Researcher: A tyrosine near the start of the target's chain sits among side chains from two binder helices. The target is a bacterial HTH cro/C1-type domain-containing protein, and the binder is an 88-residue minibinder.

Target: MSSYQAYKKNVLKDPEIKAEYEALEPEFDIIQALIDARLQQHLTQKELSGRTGITQADISRIENGTRNPSLNMIKKLAKALNMQLKLEFIPVSAKNKN

Starting binder: SGLDDIRELMDFIYANVSQSLKYDVVIFKKYLEKLYNEGEYKAAAENIEAMYNAMGEAFKKFSEADRKEVERLYLKAYNAVKALAEAQ

Co-folded model of the target and the binder:
Amino acid sequence: MSSYQAYKKNVLKDPEIKAEYEALEPEFDIIQALIDARLQQHLTQKELSGRTGITQADISRIENGTRNPSLNMIKKLAKALNMQLKLEFIPVSAKNKN
Amino acid sequence: SGLDDIRELMDFIYANVSQSLKYDVVIFKKYLEKLYNEGEYKAAAENIEAMYNAMGEAFKKFSEADRKEVERLYLKAYNAVKALAEAQ
Repeated sequence: MSSYQAYKKNVLKDPEIKAEYEALEPEFDIIQALIDARLQQHLTQKELSGRTGITQADISRIENGTRNPSLNMIKKLAKALNMQLKLEFIPVSAKNKN
Repeated sequence: SGLDDIRELMDFIYANVSQSLKYDVVIFKKYLEKLYNEGEYKAAAENIEAMYNAMGEAFKKFSEADRKEVERLYLKAYNAVKALAEAQ
């Protein structure tokens, strides 16, 4: 285990911090999905701005995690990237029969 | 303040790391802030140092100017918080 992973594991032993980590995961999953889709389509942030009417500055802030996009903004981005938006609520705990 | 120094360091790291690390950097910042706000200054100083060392591979990807700046911000935050720990 790298020193990075060891430090991260130690930080996440704190239950309050672990809860905050899990609460942020959907936001960062959306950001990563946006970046991946844009790069897969070979688009710059400027080109994506042109397709969506969202400013390049706002796209940059969204991708850097400094602006939280609205659901409507996520829909515009997904459409411009030729992607379907699918939302799932996954139970945080489930007991498996054994 | 020591808290402002932690925030300045972590905001600089956040701005300059790859996207895959930004999520973790947010959480590291929250943990350091939590330790500081709880008055755990010895633990906070130790964690600033441990975090800085743990991020060494990420910092190798920084420009020379950004590596110097993150080191400057690290020393500023570490020394401020360590001084508070020694005053306890």

Modeller: Every structure and binding effect here is inferred by computation, not measured. Each round alters the template, meaning the best design so far.

Researcher: Binder Leu32 grazes target Tyr7, and binder Met55 rests on target Tyr4. If L32I and M55F were the only differences, would binding remain the same?

Modeller: Yes, it is predicted to stay about level. Both keep their partners, so the larger ring apparently adds little.

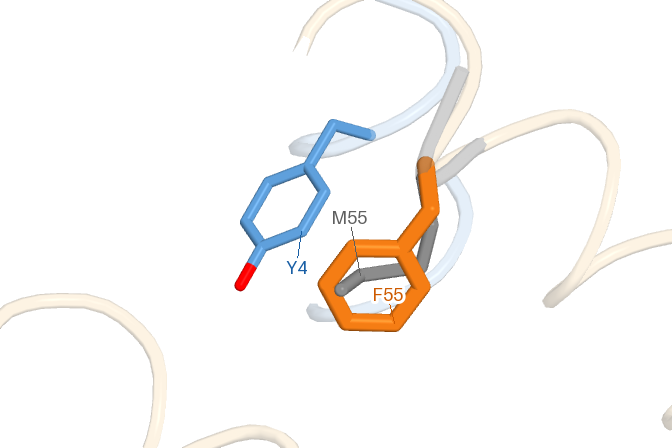
M55F beside target Tyr4, with the old side chain gray, the new one orange and target residues blue. Only one of the repeated predictions is pictured each time, with dashes for its possible hydrogen bonds; the description keeps to bonds found in a majority of the models.

Researcher: I only have budget for improvements. Does Q19E with I27H qualify? Binder Gln19 touches target Ile35, and binder Ile27 meets target Glu20 and Tyr21.

Modeller: It doesn't; predicted binding falls sharply. No reliable pose emerges, though added polarity against hydrophobic surface may be responsible.

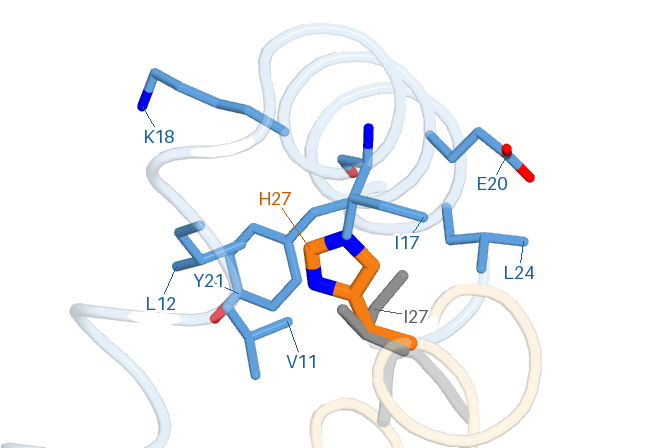
I27H laid onto the template's pose near target Ile17, Glu20 and Tyr21.

Researcher: Binder Tyr14 hydrogen-bonds to target Asn64's backbone; binder Asp24 bonds to target Tyr4 and salt-bridges Lys8. Do Y14Q and D24E reduce affinity?

Modeller: No, computed affinity hardly moves. Both hydrogen bonds disappear, suggesting they are dispensable, while glutamate keeps the salt bridge.

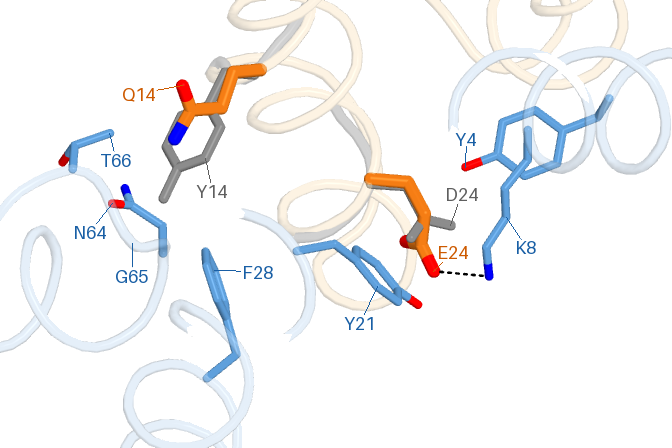
D24E and Y14Q with target Tyr4, Lys8 and Asn64.

Researcher: Binder Lys22 skims target Phe28, while the binder's own Phe28 sits among target Tyr4, Tyr7, Lys8 and Val11. Should I expect K22N with F28W to boost binding?

Modeller: No, expect no change. Asparagine hydrogen-bonds to target Asn64's backbone and tryptophan to target Tyr4, perhaps offset by binder Asn47 losing its backbone bond to target Tyr7.

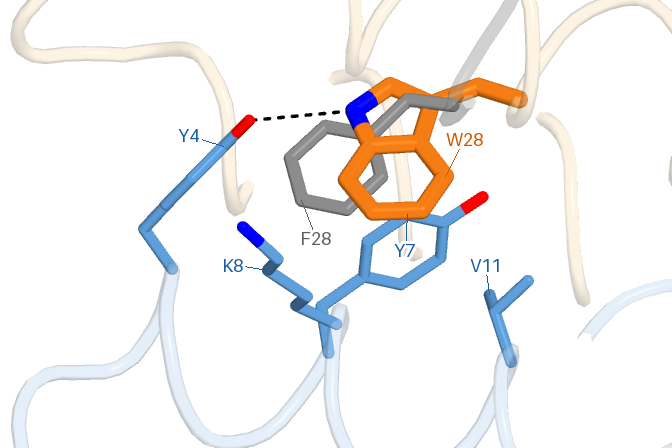
F28W among target Tyr4, Tyr7, Lys8 and Val11.

Researcher: Binder Asp24 and Lys30 pair with target Lys8 and Glu20, and binder Ile27 lies against target Tyr21. With D24Q, I27H and K30Q, would binding remain the same?

Modeller: No, it is predicted to drop steeply, leaving no dependable pose. I27H is again a suspect, but so is neutralising the salt bridges.

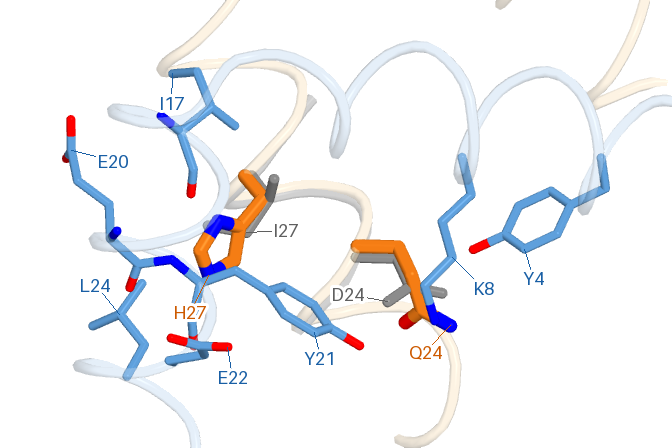
I27H and D24Q laid onto the template's pose near target Lys8, Glu20 and Tyr21.

Researcher: Binder Leu21 and Asp24 touch target Tyr4. Binder Tyr23 lies along target Tyr21, Leu24, Glu25 and Phe28, hydrogen-bonding to the backbone. Do L21I, Y23K and D24W merit my budget?

Modeller: They don't; modelled binding is flat. Isoleucine hardly reaches the target, and lysine keeps most of the packing without the bonds. Tryptophan covers target Lys8, Leu12 and Tyr21, possibly compensating for the lost salt bridge.

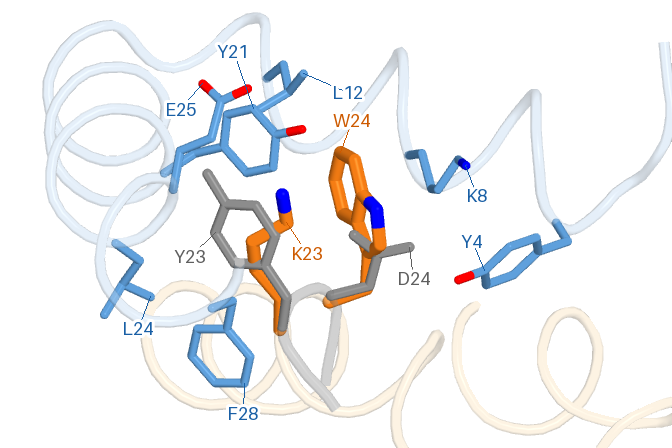
Y23K and D24W with target Lys8, Leu12, Tyr21 and Phe28.

Researcher: Starting from those same contacts of binder Leu21 and Tyr23, do L21Q and Y23F reduce affinity?

Modeller: No, they raise predicted affinity, and this becomes the template. Glutamine only brushes target Tyr4, phenylalanine retains the ring's packing, and binder Lys30 reaches target Leu24. The hydroxyl seems unnecessary, but neither substitution can be credited alone.

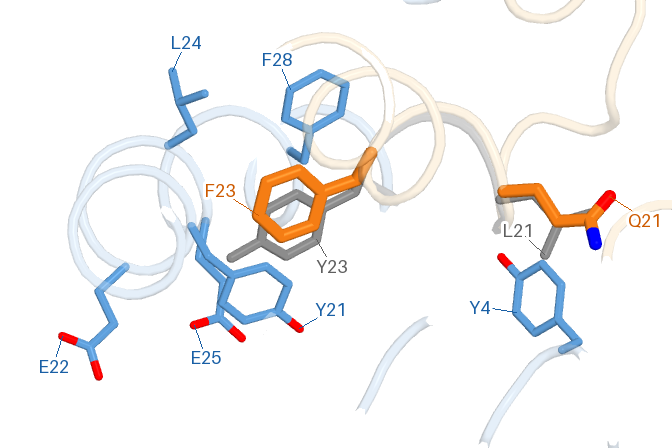
Y23F and L21Q with target Tyr4, Tyr21, Leu24 and Phe28.

Researcher: Binder Val26 scarcely reaches target Leu24 and Phe28; binder Asn47 hydrogen-bonds to target Tyr7. Should I expect a boost from V26W with N47M?

Modeller: No, expect a decline. Tryptophan meets target Leu24, which binder Lys30 leaves. Methionine rests against target Tyr7 but lacks the side-chain hydrogen bond, a plausible cost.

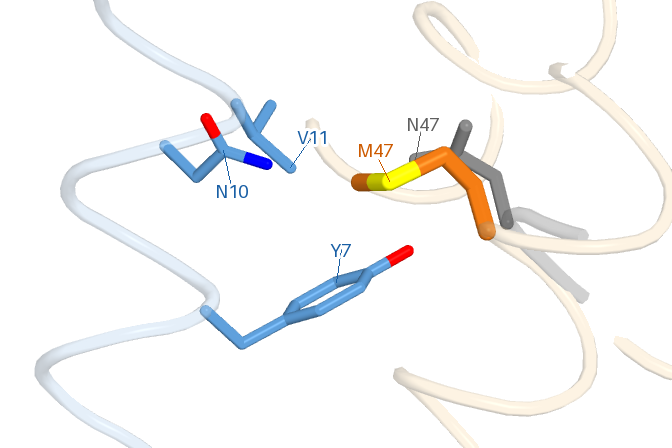
N47M near target Tyr7, Asn10 and Val11.

Researcher: Binder Gln19 still touches target Ile35. If Q19F were the only difference, would binding hold steady?

Modeller: Yes, in the predictions. The ring spreads over target Phe28, Ile31, Gln32, Ile35 and Asn64, so the contacts don't explain the flat result.

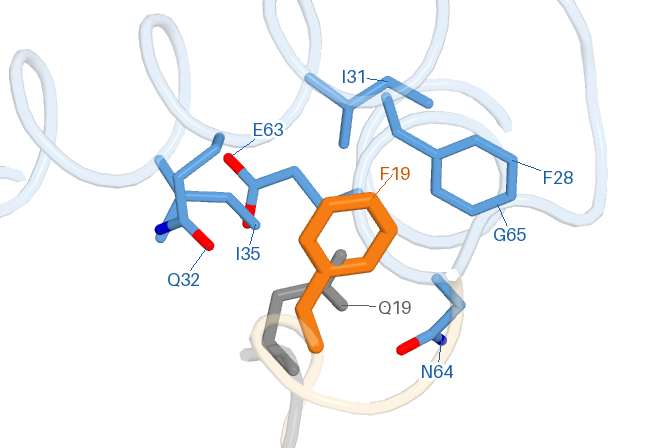
Q19F beside target Phe28, Ile31, Ile35 and Asn64.

Researcher: Binder Ser18, in a loop, has no stable partner; binder Phe23 lies between target Tyr21 and Phe28, and binder Met55 on target Tyr4. Do S18P, F23L and M55I qualify as an improvement?

Modeller: They qualify; predicted binding rises, and all three join the template. Their own partners are unchanged, but binder Lys34 gains a salt bridge to target Glu16, and binder Glu38 no longer crowds that like charge. Proline might stiffen the loop, though the contributions can't be separated.

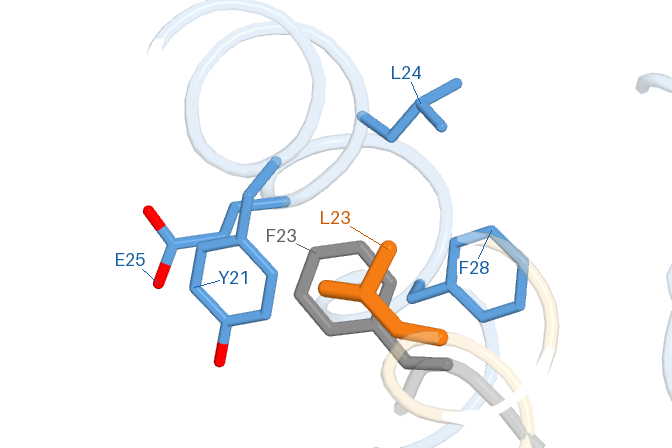
F23L against target Tyr21, Leu24, Glu25 and Phe28.

Researcher: Binder Met51 leans on target Tyr7. Does M51I reduce affinity?

Modeller: No, it leaves computed affinity about as is. Isoleucine touches the same ring, probably offering similar hydrophobic cover.

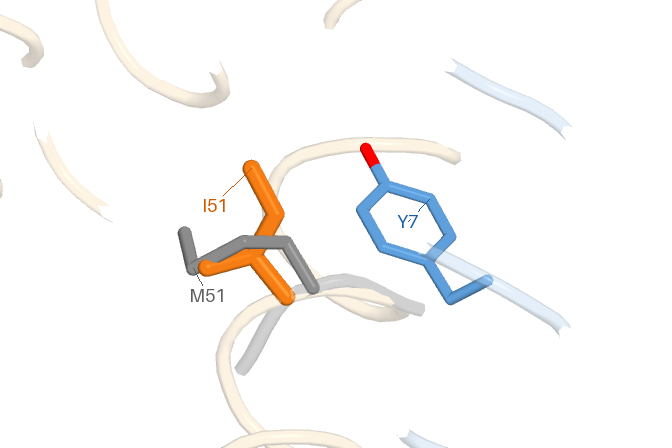
M51I beside target Tyr7.

Researcher: With binder Gln19 against target Ile35, should I expect Q19F to boost binding on this template?

Modeller: Yes, a boost is predicted, and it is carried forward. The ring covers target Phe28, Ile31, Gln32 and Ile35, a largely hydrophobic patch that likely suits it. Binder Tyr14's hydrogen bond moves to target Gly65's backbone. The benefit evidently depends on the template, since this substitution was neutral before.

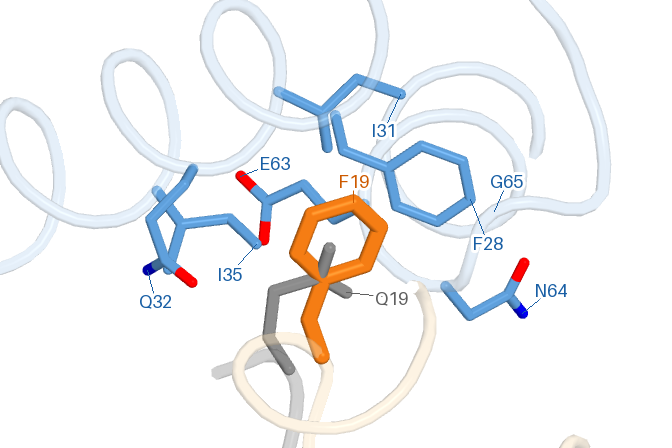
Q19F with target Phe28, Ile31, Gln32 and Ile35.

Researcher: Binder Phe28 and Ala54 touch target Tyr7; binder Tyr31 meets target Val11, Asp14 and Ile17. Would binding stay the same with F28W, Y31E and A54S?

Modeller: No, modelled binding falls greatly, without a trustworthy pose. F28W was tolerated earlier, so I suspect the glutamate, which removes a ring and puts negative charge near target Asp14.

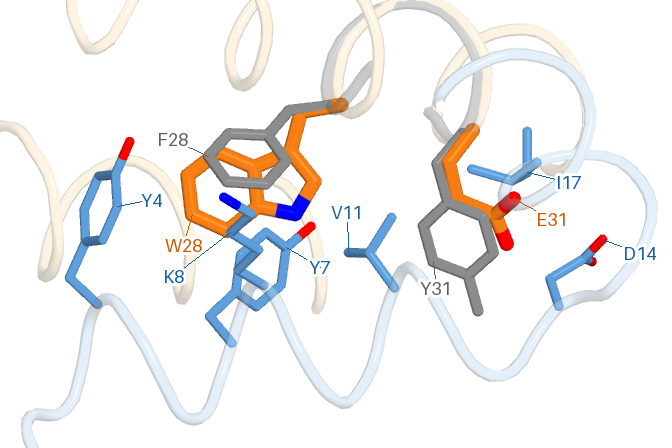
F28W and Y31E laid onto the template's pose near target Tyr7, Val11 and Asp14.

Researcher: Binder Asn47 and Met51 both contact target Tyr7. Does N47Y with M51S earn a place in my budget?

Modeller: It doesn't; predicted binding plunges, and the pose is uncertain. Losing both the amide's hydrogen bond and methionine's packing may leave that tyrosine poorly held.

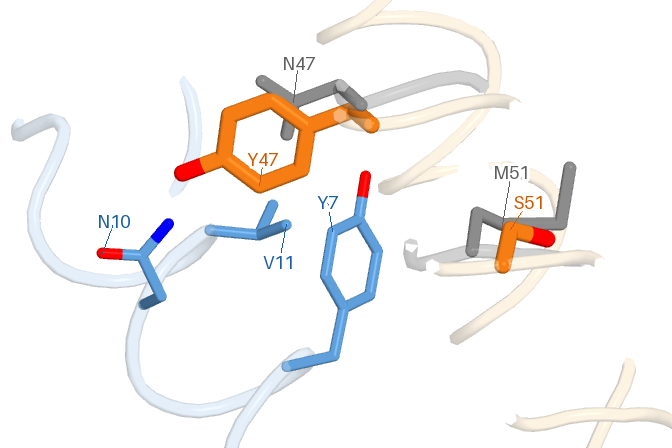
N47Y and M51S laid onto the template's pose near target Tyr7.

Researcher: Binder Phe19 covers the patch around target Ile31 and Ile35. Does F19H reduce affinity?

Modeller: Yes, it reduces predicted affinity. Histidine keeps those neighbours and adds a hydrogen bond to target Phe28's backbone, but burying a more polar ring probably costs more than that repays.

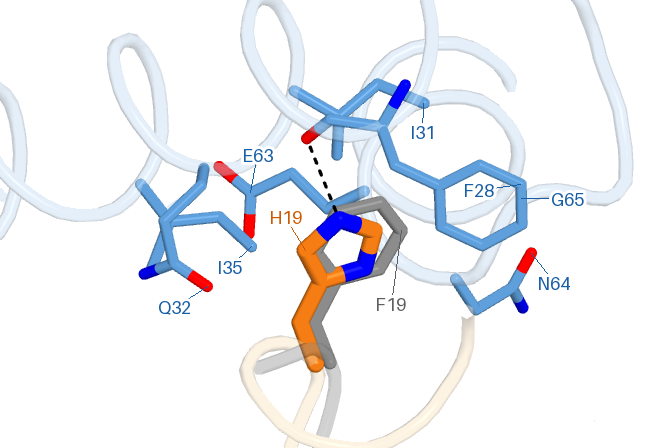
F19H beside target Phe28, Ile31 and Ile35.

Researcher: Binder Tyr14 bonds to target Gly65's backbone. Should I expect Y14F to boost binding?

Modeller: No, expect no change. The ring rests on that glycine without the bond, again suggesting the hydroxyl matters little.

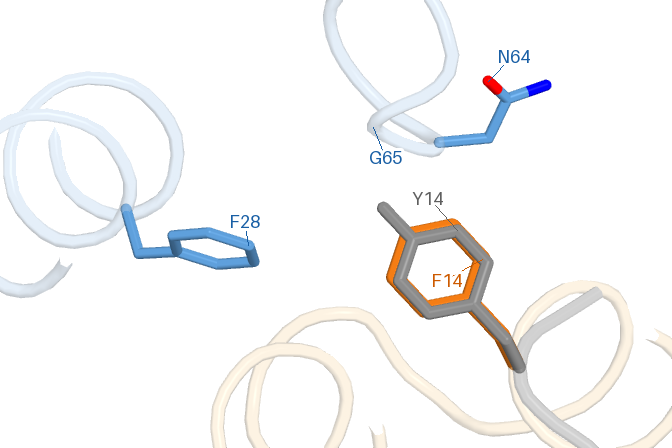
Y14F near target Phe28, Asn64 and Gly65.

Researcher: Binder Lys30 pairs with target Glu20; binder Asn47 and Ala50 contact target Tyr7. Would K30R, N47L and A50V leave binding the same?

Modeller: No, it is predicted to decrease. Arginine keeps the salt bridge, and leucine and valine touch target Tyr7. That tyrosine loses its hydrogen bonds to position 47 and its contact with binder Phe28, which may explain the decline.

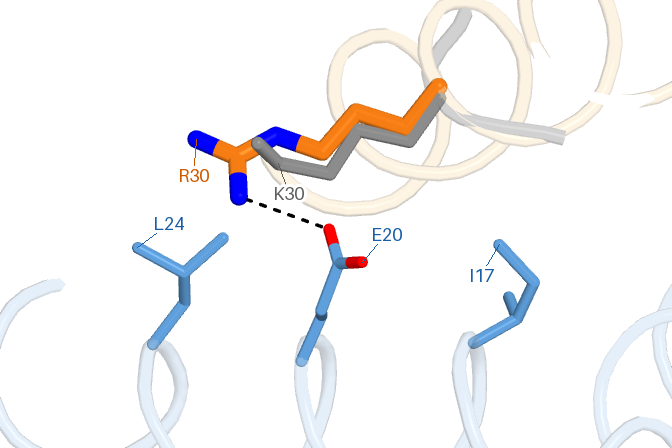
K30R near target Ile17, Glu20 and Leu24.

Researcher: Binder Leu23 sits against target Tyr21, Leu24, Glu25 and Phe28. Does L23H qualify for my budget?

Modeller: It doesn't; computed binding is flat. Histidine keeps those contacts and bonds to target Tyr21's backbone, perhaps balancing its polarity.

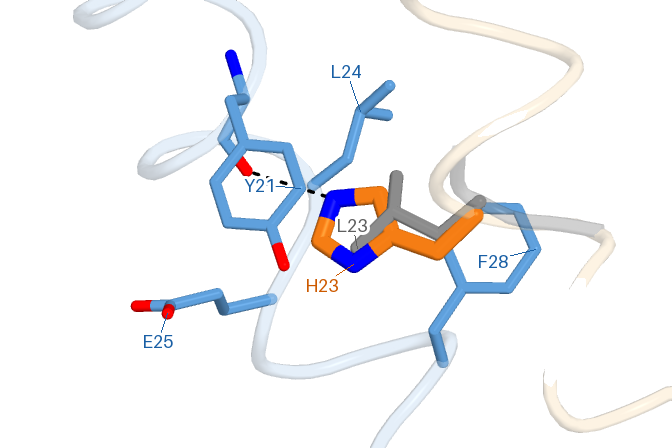
L23H among target Tyr21, Leu24, Glu25 and Phe28.

Researcher: Binder Phe19, Ile27 and Tyr31 rest by target Ile31, Tyr21 and Val11, respectively. Do F19Y, I27Y and Y31W reduce affinity?

Modeller: Yes, predicted affinity drops heavily. Both new tyrosines touch more of the target and tryptophan keeps its partners, but binder Lys30 loses its salt bridge to target Glu20. Crowding at position 27 is one possible cause.

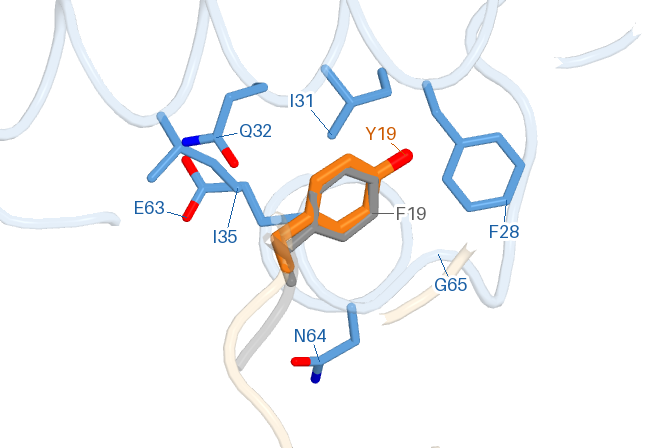
F19Y with target Phe28, Ile31, Glu63 and Asn64.

Researcher: Which design is best overall?

Modeller: The one carrying S18P, Q19F, L21Q, Y23L and M55I. It is predicted to bind far better than the start, with a confidently modelled interface.

Final binder: SGLDDIRELMDFIYANVPFSQKLDVVIFKKYLEKLYNEGEYKAAAENIEAMYNAIGEAFKKFSEADRKEVERLYLKAYNAVKALAEAQ

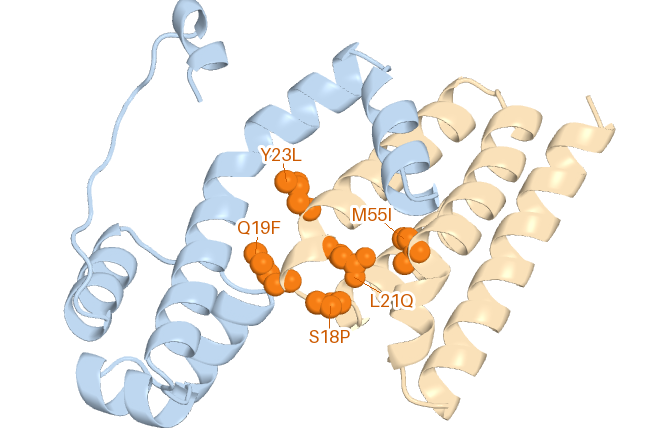
The final complex, with the target pale blue, the binder pale orange and side chains that differ from the start as orange spheres.

Researcher: What does this target want from a binder?

Modeller: The predictions favor hydrophobic side chains along the binder's second helix. Binder Phe19 covers target Ile31 and Ile35, outperforming glutamine and histidine on this template. Binder Leu23 and Ile27 meet target Tyr21, while binder Phe28 and Tyr31 share target Val11. Alongside, binder Asp24, Lys30 and Lys34 complement target Lys8, Glu20 and the Asp14/Glu16 pair, though the first of these bridges appears replaceable. From the third helix, binder Asn47 hydrogen-bonds to target Tyr7, with nonpolar residues at 51 and 55 covering target Tyr7 and Tyr4.

Binder positions 14 and 23 tolerate variety. The predictions argue against histidine or tyrosine at 27, an acid at 31 and replacing Asn47, although each warning comes from combined substitutions. Extra contacts or hydrogen bonds alone do not reliably improve predicted binding.